# Editing a nanobody against archaeal elongation factor 1-beta

Target, archaeal elongation factor 1-beta: MGIAAVKIKIMPTSPEVDLERIEETAKELVESMGGKNCNFEEEPIAFGLKAIIAFFAWPEELELEDLEDSLNSIEDVSSIQVIDMRRALG

Starting nanobody, numbered sequentially along the chain: QVQLVESGGALVQPGGSLRLSCAASGFLGKILADRWYRQAPGKEREWVAGMVSIIGKISYEDSVKGRFTISRDDARNTVYLQMNSLKPEDTAVYYCNVIGRRNYWGQGTQVTVSS

Predicted complex (target, then binder):
């Protein structure tokens, strides 16, 4: 069973959104759906708006689209974009 | 503000059944997932059952498959765990977890299966 290292960009709807809340919710979704070691960075975009970059290990046999749909349903998320997906190497 | 309250835990004999309830008070937001965990004395908390409501996936830990059923009543804002064919190994404090606007946890309900 192969493992991928995945990066997903999560765009909040506005600069006032509580990023920690979105991160906590996203982490629980990723891990409940088969992901592991989910961590986050915040990337400034413009005018106080920041993107959340999620990093996690994902089993290659699972459908990432299901996770994308779930993450897109988090309150105050405007978009989800997979920005990197690589086979994990030892 | 939001509270999850588990109920339905009891002392039952092996082979018995219980239905656990997890009632929410307050606003959860859009419900993304519902989960049940349990923790036996001296052991780590373990996942038992989960339902990712927005994609319609339900899953169970291997040892409870076919015996336990997770469900949700949206009108009552309540999550259930129907437990059948109970075994002494099912003895634990059971916790509900709801992922909505935030990640919410209840305080637990004790299930004891003893002959």

All structures and binding outcomes here are computed predictions, and none comes from a laboratory measurement.

## CDR1 and CDR3 along the target's helices

The first variant, Ala33→Leu in the nanobody's CDR1, is predicted to boost binding. Alanine only grazes the target's Leu29, whereas leucine packs against both Leu29 and Ser32, and the binder's Arg35 picks up a hydrogen bond to that same serine. The longer nonpolar side chain probably fills space over the helix that a methyl group leaves open. This variant becomes the running best.

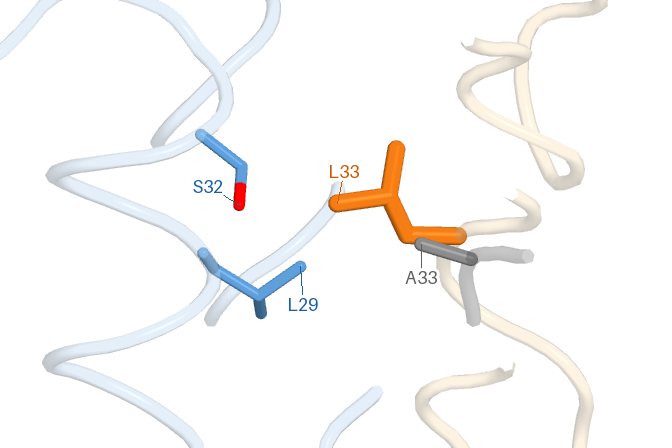
Ala33→Leu beside target Leu29 and Ser32, with the old side chain in gray, the new one in orange and target residues in blue. Throughout, dashed lines are the polar contacts of just the one model drawn; some don't hold up in repeat predictions, and the text doesn't count them.

Next door, Leu32→Trp is strongly disfavored by the calculation. The binder's Leu32 rests against target Leu29, Ser73 and Ile74, where two helices and a loop come together. With tryptophan there is no reliable docked model, so there are no new contacts to inspect. The rigid double ring may simply be too wide for this spot. Leucine stays.

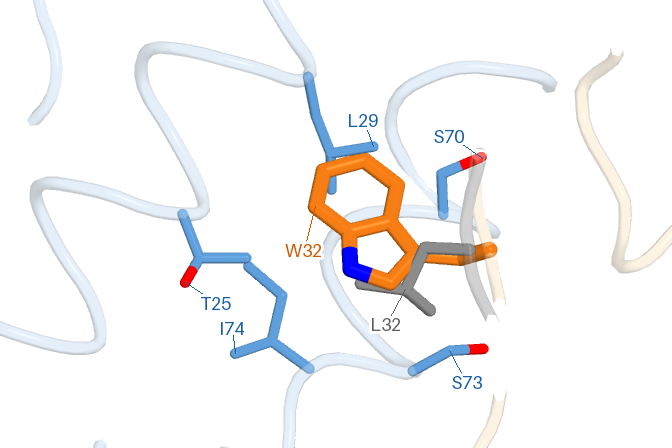
Leu32→Trp laid onto the earlier pose, near target Leu29, Ser73 and Ile74.

With Asn103→Tyr in CDR3, the modelled interface deteriorates sharply. The asparagine lies against the target's Glu28, and the tyrosine variant cannot be placed with confidence. A small amide plausibly fits beside this acidic side chain more easily than a large ring does, and the edit is dropped.

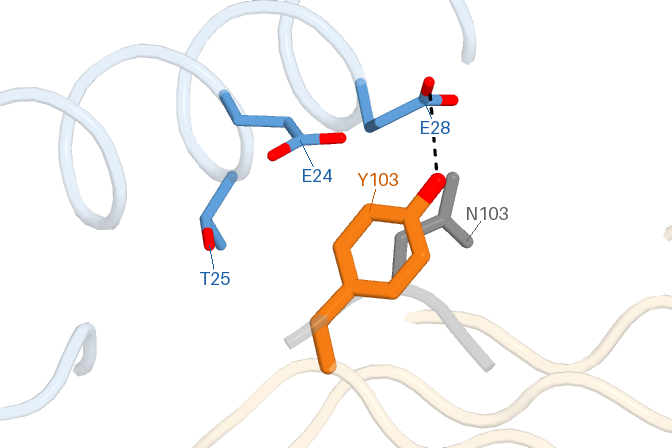
Asn103→Tyr near target Glu24, Thr25 and Glu28.

Back in CDR1, Leu33→Arg is predicted to diminish binding greatly. Leucine covers target Leu29 and Ser32, while arginine yields no dependable complex. A positive charge can look attractive against an acidic target, but here it would probably be pressed onto a nonpolar patch, giving up water without a good partner. The running best keeps Leu33.

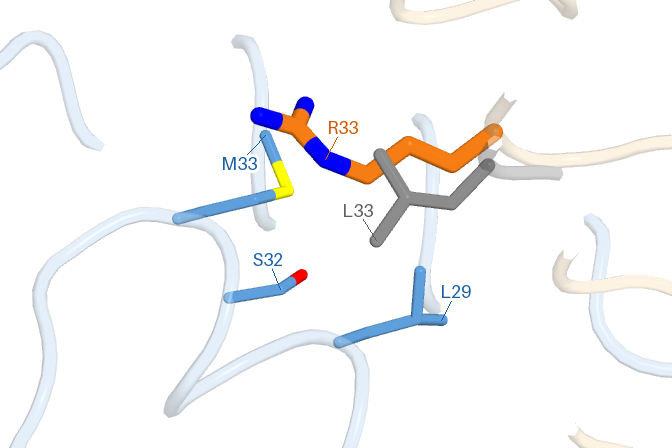
Leu33→Arg near target Leu29, Ser32 and Met33.

The Leu32→Tyr variant is predicted to bind more tightly. Tyrosine trades leucine's contacts with target Leu29 and Ser73 for packing on Thr25, keeps Ile74, and hydrogen-bonds to the backbone of Glu75. Around it, the binder's Lys30 gains a hydrogen bond to the backbone of target Ser73 and Leu33 now also lies against Glu28, although Arg101 stops packing on Glu75.

Tyrosine offers a flat nonpolar face with a polar tip, which seems to suit a site lined by side chains and edged by accessible loop backbone. Given the tryptophan result, added bulk alone is an unlikely explanation. Tyr32 joins Leu33 in the running best.

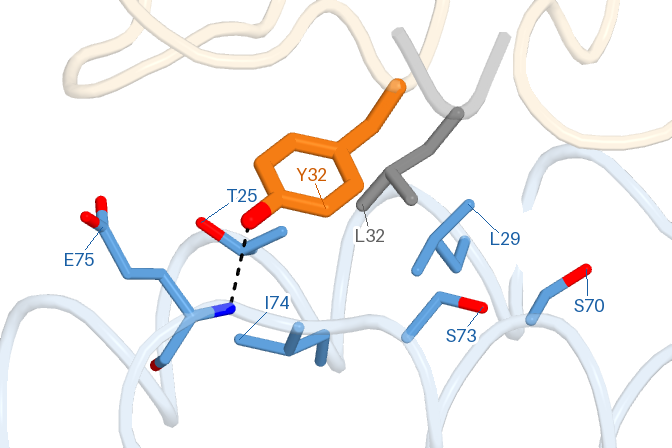
Leu32→Tyr among target Thr25, Leu29, Ser73, Ile74 and Glu75.

Arg35→Tyr is heavily disfavored. The binder's arginine forms a salt bridge with target Glu28 and a hydrogen bond with Ser32, and replacing it leaves the docking unresolved. Tyrosine can donate a hydrogen bond, but it has neither the charge nor the flexible reach that probably let arginine serve both partners. Arg35 is retained.

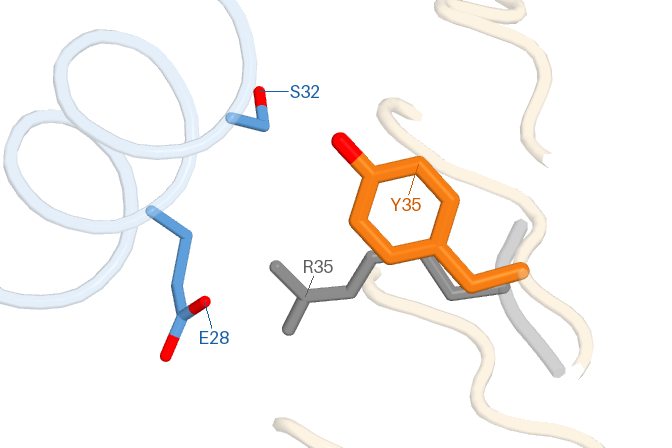
Arg35→Tyr beside target Glu28 and Ser32.

Making Lys30→Gln and Tyr32→Met together gives a variant predicted to bind far more weakly. In the running best, these binder residues hydrogen-bond to the target backbone at Ser73 and Glu75, respectively. The variant has no trustworthy pose. Methionine lacks tyrosine's hydroxyl, and glutamine removes a positive charge near an acidic loop, so either could be responsible. Neither edit is kept.

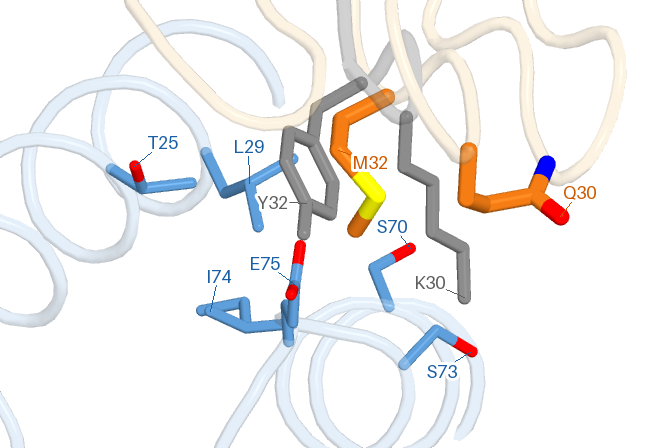
Lys30→Gln and Tyr32→Met near target Thr25, Ser73, Ile74 and Glu75.

Tyr32→His on its own makes the modelled interface deteriorate badly. Histidine packs on target Leu29 and Ser70 and hydrogen-bonds to Ser70 and Ser73, in place of tyrosine's contacts with Thr25, Ile74 and the Glu75 backbone. The binder's Arg101 regains its packing on Glu75, but Lys30 loses its bond to the Ser73 backbone.

New hydrogen bonds are therefore no guarantee of a better prediction. Bonds to exposed serines compete with water and may be poor compensation for leaving Ile74, which both leucine and tyrosine touch. Tyr32 stays.

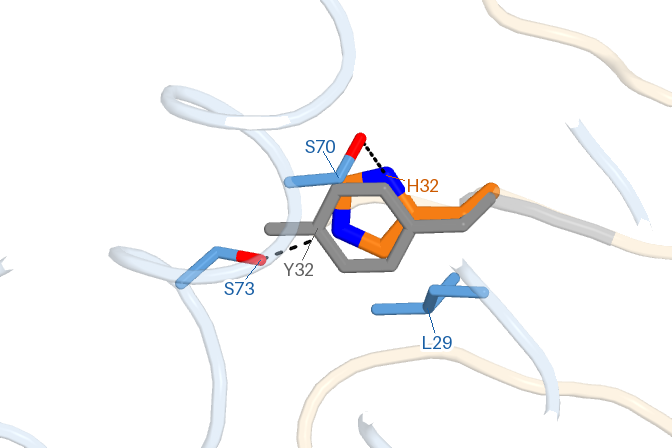
Tyr32→His near target Leu29, Ser70 and Ser73, with the old binder laid onto the new pose.

The calculation strongly disfavors Leu33→Tyr. Leucine sits against target Glu28, Leu29 and Ser32, and with tyrosine no convincing complex emerges. Taken with alanine and arginine, this suggests that the position wants a medium-sized nonpolar group: alanine underfills it, while the larger residues with polar tips fit poorly. The edit is discarded.

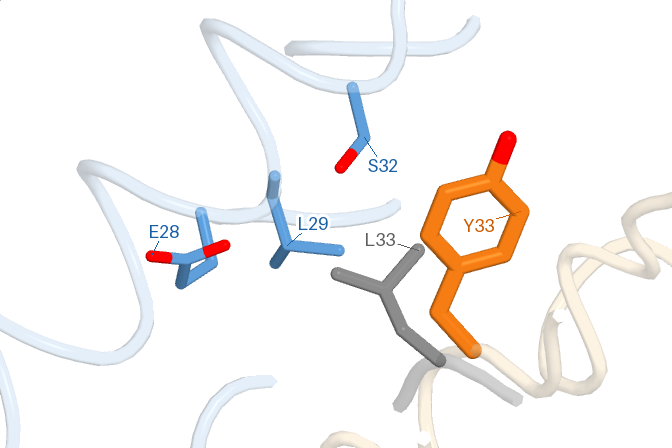
Leu33→Tyr beside target Glu28, Leu29 and Ser32.

## CDR1, CDR2 and CDR3 around the Ser70 to Glu75 stretch

Tyr32→Phe combined with Ile54→Asp in CDR2 is predicted to diminish binding severely. The binder's Tyr32 had been bonded to the target's Glu75 backbone and Ile54 packed on Ser70, and the variant finds no settled pose. Phenylalanine removes the hydroxyl, while aspartate brings a negative charge toward a helix that already carries Asp66 and Asp69. Because both change at once, this does not show that the hydroxyl is essential. The running best is unchanged.

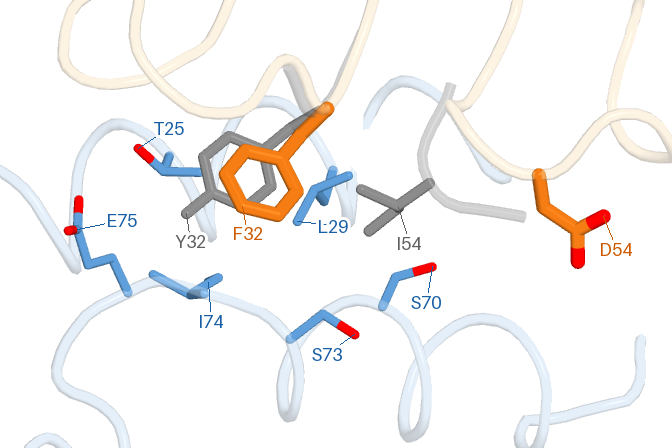
Tyr32→Phe and Ile54→Asp laid onto the earlier pose, near target Thr25, Ser70, Ile74 and Glu75.

Arg101→Lys in CDR3 leaves predicted binding about the same. Arginine forms a salt bridge with target Glu75, but it also packs against the like-charged Arg21. Lysine loses the bridge and only brushes Arg21, and the binder's Arg102 stops packing there too. The lost attraction may be offset by reduced repulsion, or these contacts may contribute little to begin with. With nothing gained, Arg101 remains.

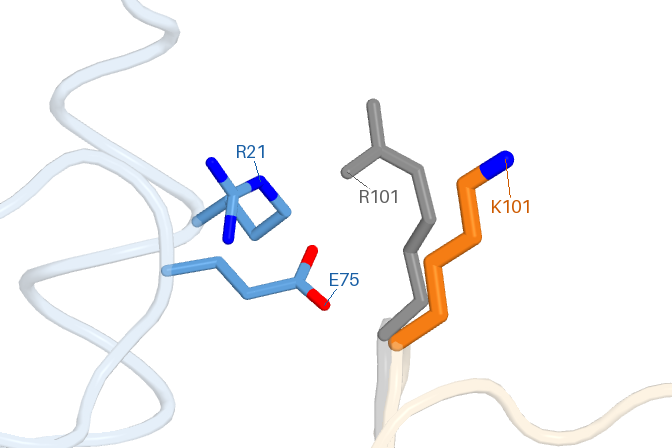
Arg101→Lys near target Arg21 and Glu75.

With Asp34→Glu and Ile54→Val together, the modelled interface improves. Binder position 34 has no persistent target contact with either acid. At position 54, isoleucine packs on target Ser70, while valine reaches both Ser70 and Ser73. Elsewhere, the binder's Arg102 loses its packing on Arg21.

The smaller branched side chain may let CDR2 settle closer to the helix. An indirect effect of Glu34 on loop shape is also possible, so the gain cannot be assigned to valine alone. Both edits are carried into the running best.

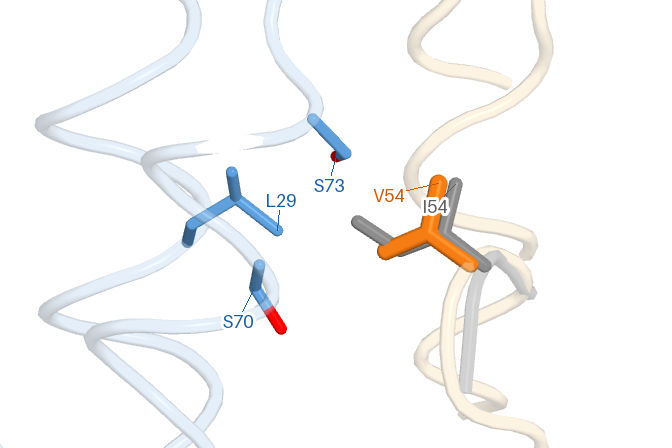
Ile54→Val near target Leu29, Ser70 and Ser73.

Pairing Lys30→Thr with Tyr32→Asn gives a variant predicted to bind more weakly. Threonine still touches target Ser73 but lacks lysine's backbone hydrogen bond and its packing on Glu75. Asparagine lies against Thr25, Leu29 and Ile74, and hydrogen-bonds to Ser73 instead of the Glu75 backbone.

The changes spread through the binder. Ile99 gains target Thr25 and Arg101 packs on Glu75 again, but Leu33 and Arg35 both let go of target Ser32, and Val54 leaves Ser70. The shorter pair seems to hold the loop backbone less well and to shift neighboring contacts, though their individual shares are unknown. Lys30 and Tyr32 stay.

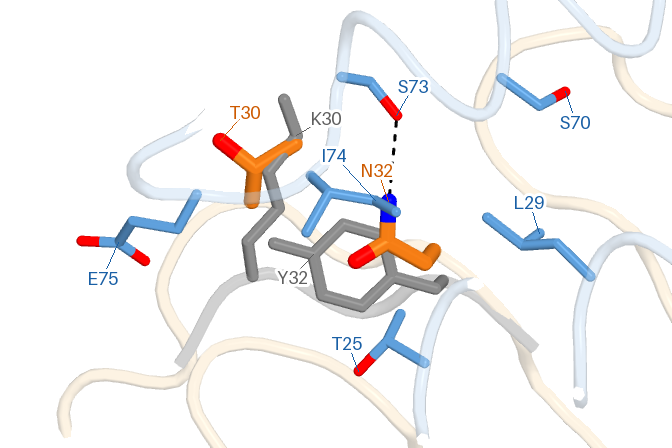
Lys30→Thr and Tyr32→Asn among target Thr25, Leu29, Ser73, Ile74 and Glu75.

## The helix face from Glu28 to Met33

Ser59→Leu in CDR2 is favored by the calculation. The serine has no lasting contact with the target, and leucine just reaches the target's Ser32 and Met33. It may extend the nonpolar cover that the binder's Val52 already gives Met33, although such light contact only partly explains the gain. Leu59 enters the running best.

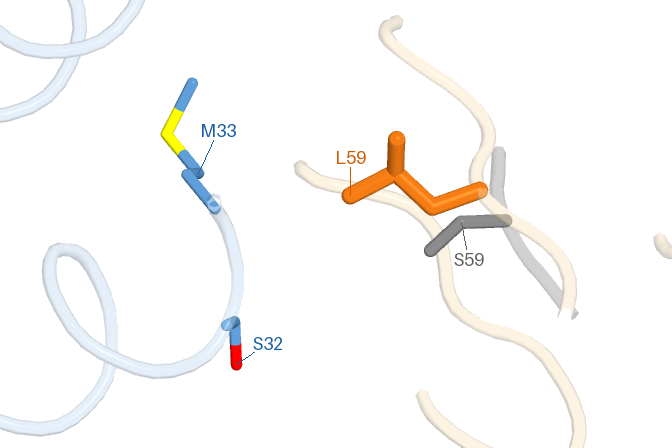
Ser59→Leu near target Ser32 and Met33.

Arg35→Glu is predicted to diminish binding drastically. Where arginine pairs with target Glu28 and hydrogen-bonds to Ser32, glutamate would set one carboxylate against another, and no credible pose is found. Since neutral tyrosine also fares badly here, losing arginine's interactions may be damaging enough even without the repulsion. The edit is rejected.

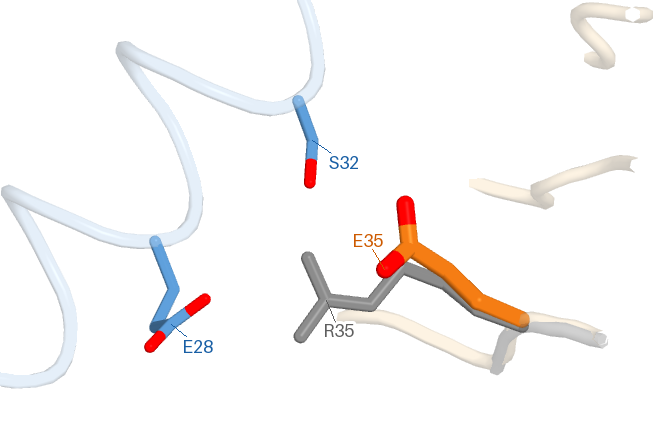
Arg35→Glu laid onto the earlier pose, beside target Glu28 and Ser32.

Leu59→Ile makes no appreciable difference to predicted binding. Isoleucine packs on the target's Met33, whereas leucine skims both Ser32 and Met33. The firmer contact brings no clear benefit, which suggests that this edge position cares more about nonpolar bulk than about where the side chain branches. The running best keeps leucine.

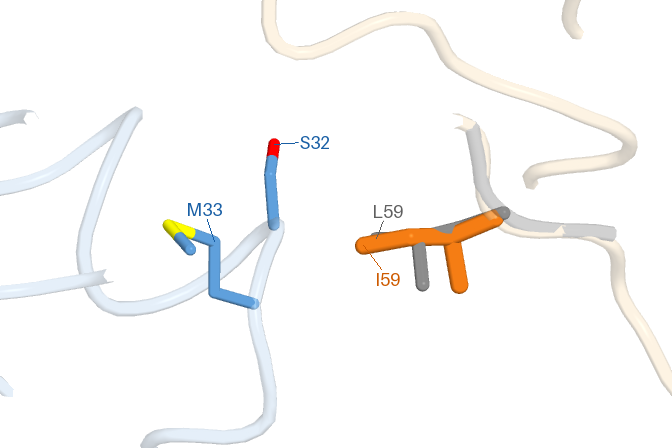
Leu59→Ile near target Ser32 and Met33.

For Ile99→His in CDR3, the modelled interface deteriorates steeply. Isoleucine packs against target Glu28, the partner of the binder's Arg35, and the histidine variant cannot be docked reliably. Glutamate has a nonpolar stem as well as a charged tip, and isoleucine may cover that stem better than a flat, polar ring can. Ile99 stays.

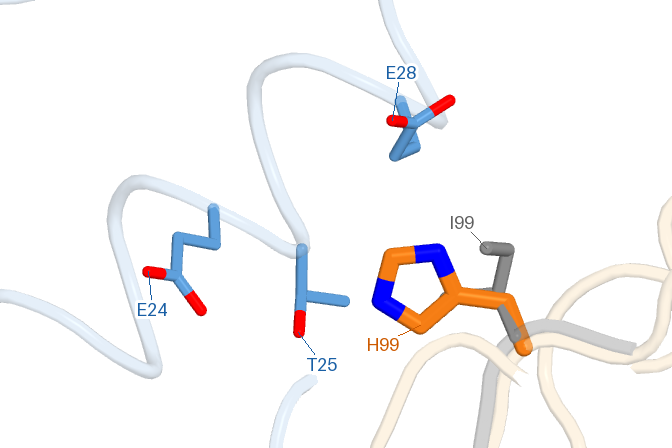
Ile99→His laid onto the earlier pose, near target Glu24, Thr25 and Glu28.

## The Ile74 loop and Asp66

Tyr32→His together with Lys57→Tyr in CDR2 is predicted to bind much more weakly. In the running best, Tyr32 contacts target Thr25, Ile74 and the Glu75 backbone, while Lys57 packs on Asp66 and forms a salt bridge with it. The variant gives no secure placement. Removing that charge pair could well hurt, but histidine at 32 is already strongly disfavored alone, so little can be concluded about position 57. Neither edit is adopted.

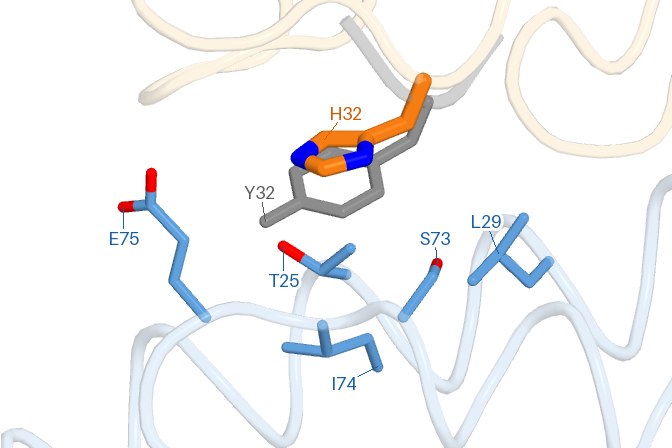
Tyr32→His laid onto the earlier pose, near target Thr25, Ile74 and Glu75.

## The whole interface

The overall best design carries Leu32→Tyr, Ala33→Leu, Asp34→Glu, Ile54→Val and Ser59→Leu. It is predicted to bind far more tightly than the starting nanobody, and its interface is modelled with confidence.

Final sequence: QVQLVESGGALVQPGGSLRLSCAASGFLGKIYLERWYRQAPGKEREWVAGMVSVIGKILYEDSVKGRFTISRDDARNTVYLQMNSLKPEDTAVYYCNVIGRRNYWGQGTQVTVSS

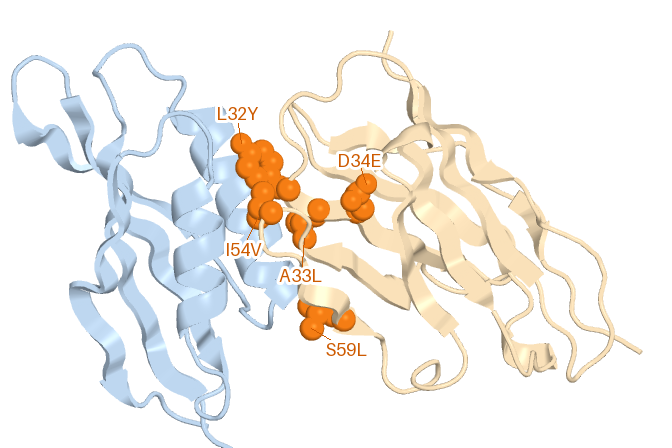
The final complex, with the target in pale blue, the binder in pale orange and the side chains that differ from the start as orange spheres.

The predictions favor a binder whose CDR1 spans the target's Thr25 to Ser32 helix face and the loop at Ile74 and Glu75. Binder position 32 does best with tyrosine, which packs on Thr25 and Ile74 and bonds to the loop backbone. Position 33 favors a medium-sized aliphatic residue, leucine, over target Leu29. Position 35 favors arginine, paired with target Glu28 and Ser32, with the binder's Ile99 and small polar Asn103 best left in place near Glu28.

Around that core, the favored design sets modest nonpolar side chains against the helices: Val52 and Leu59 (or isoleucine) by target Met33, Val54 on Ser70 and Ser73, and Ile55 on Asp66 and Asp69. The binder's Lys30 bonds to the target's Ser73 backbone and Lys57 pairs with Asp66, though neither lysine is tested alone. Position 101 accepts arginine or lysine.

The calculations argue against tryptophan or histidine at binder position 32, arginine or tyrosine at 33, tyrosine or glutamate at 35, histidine at 99 and tyrosine at 103. On this acidic target, they favor keeping the positive charge facing Glu28 and covering the nonpolar patches with side chains of matching size.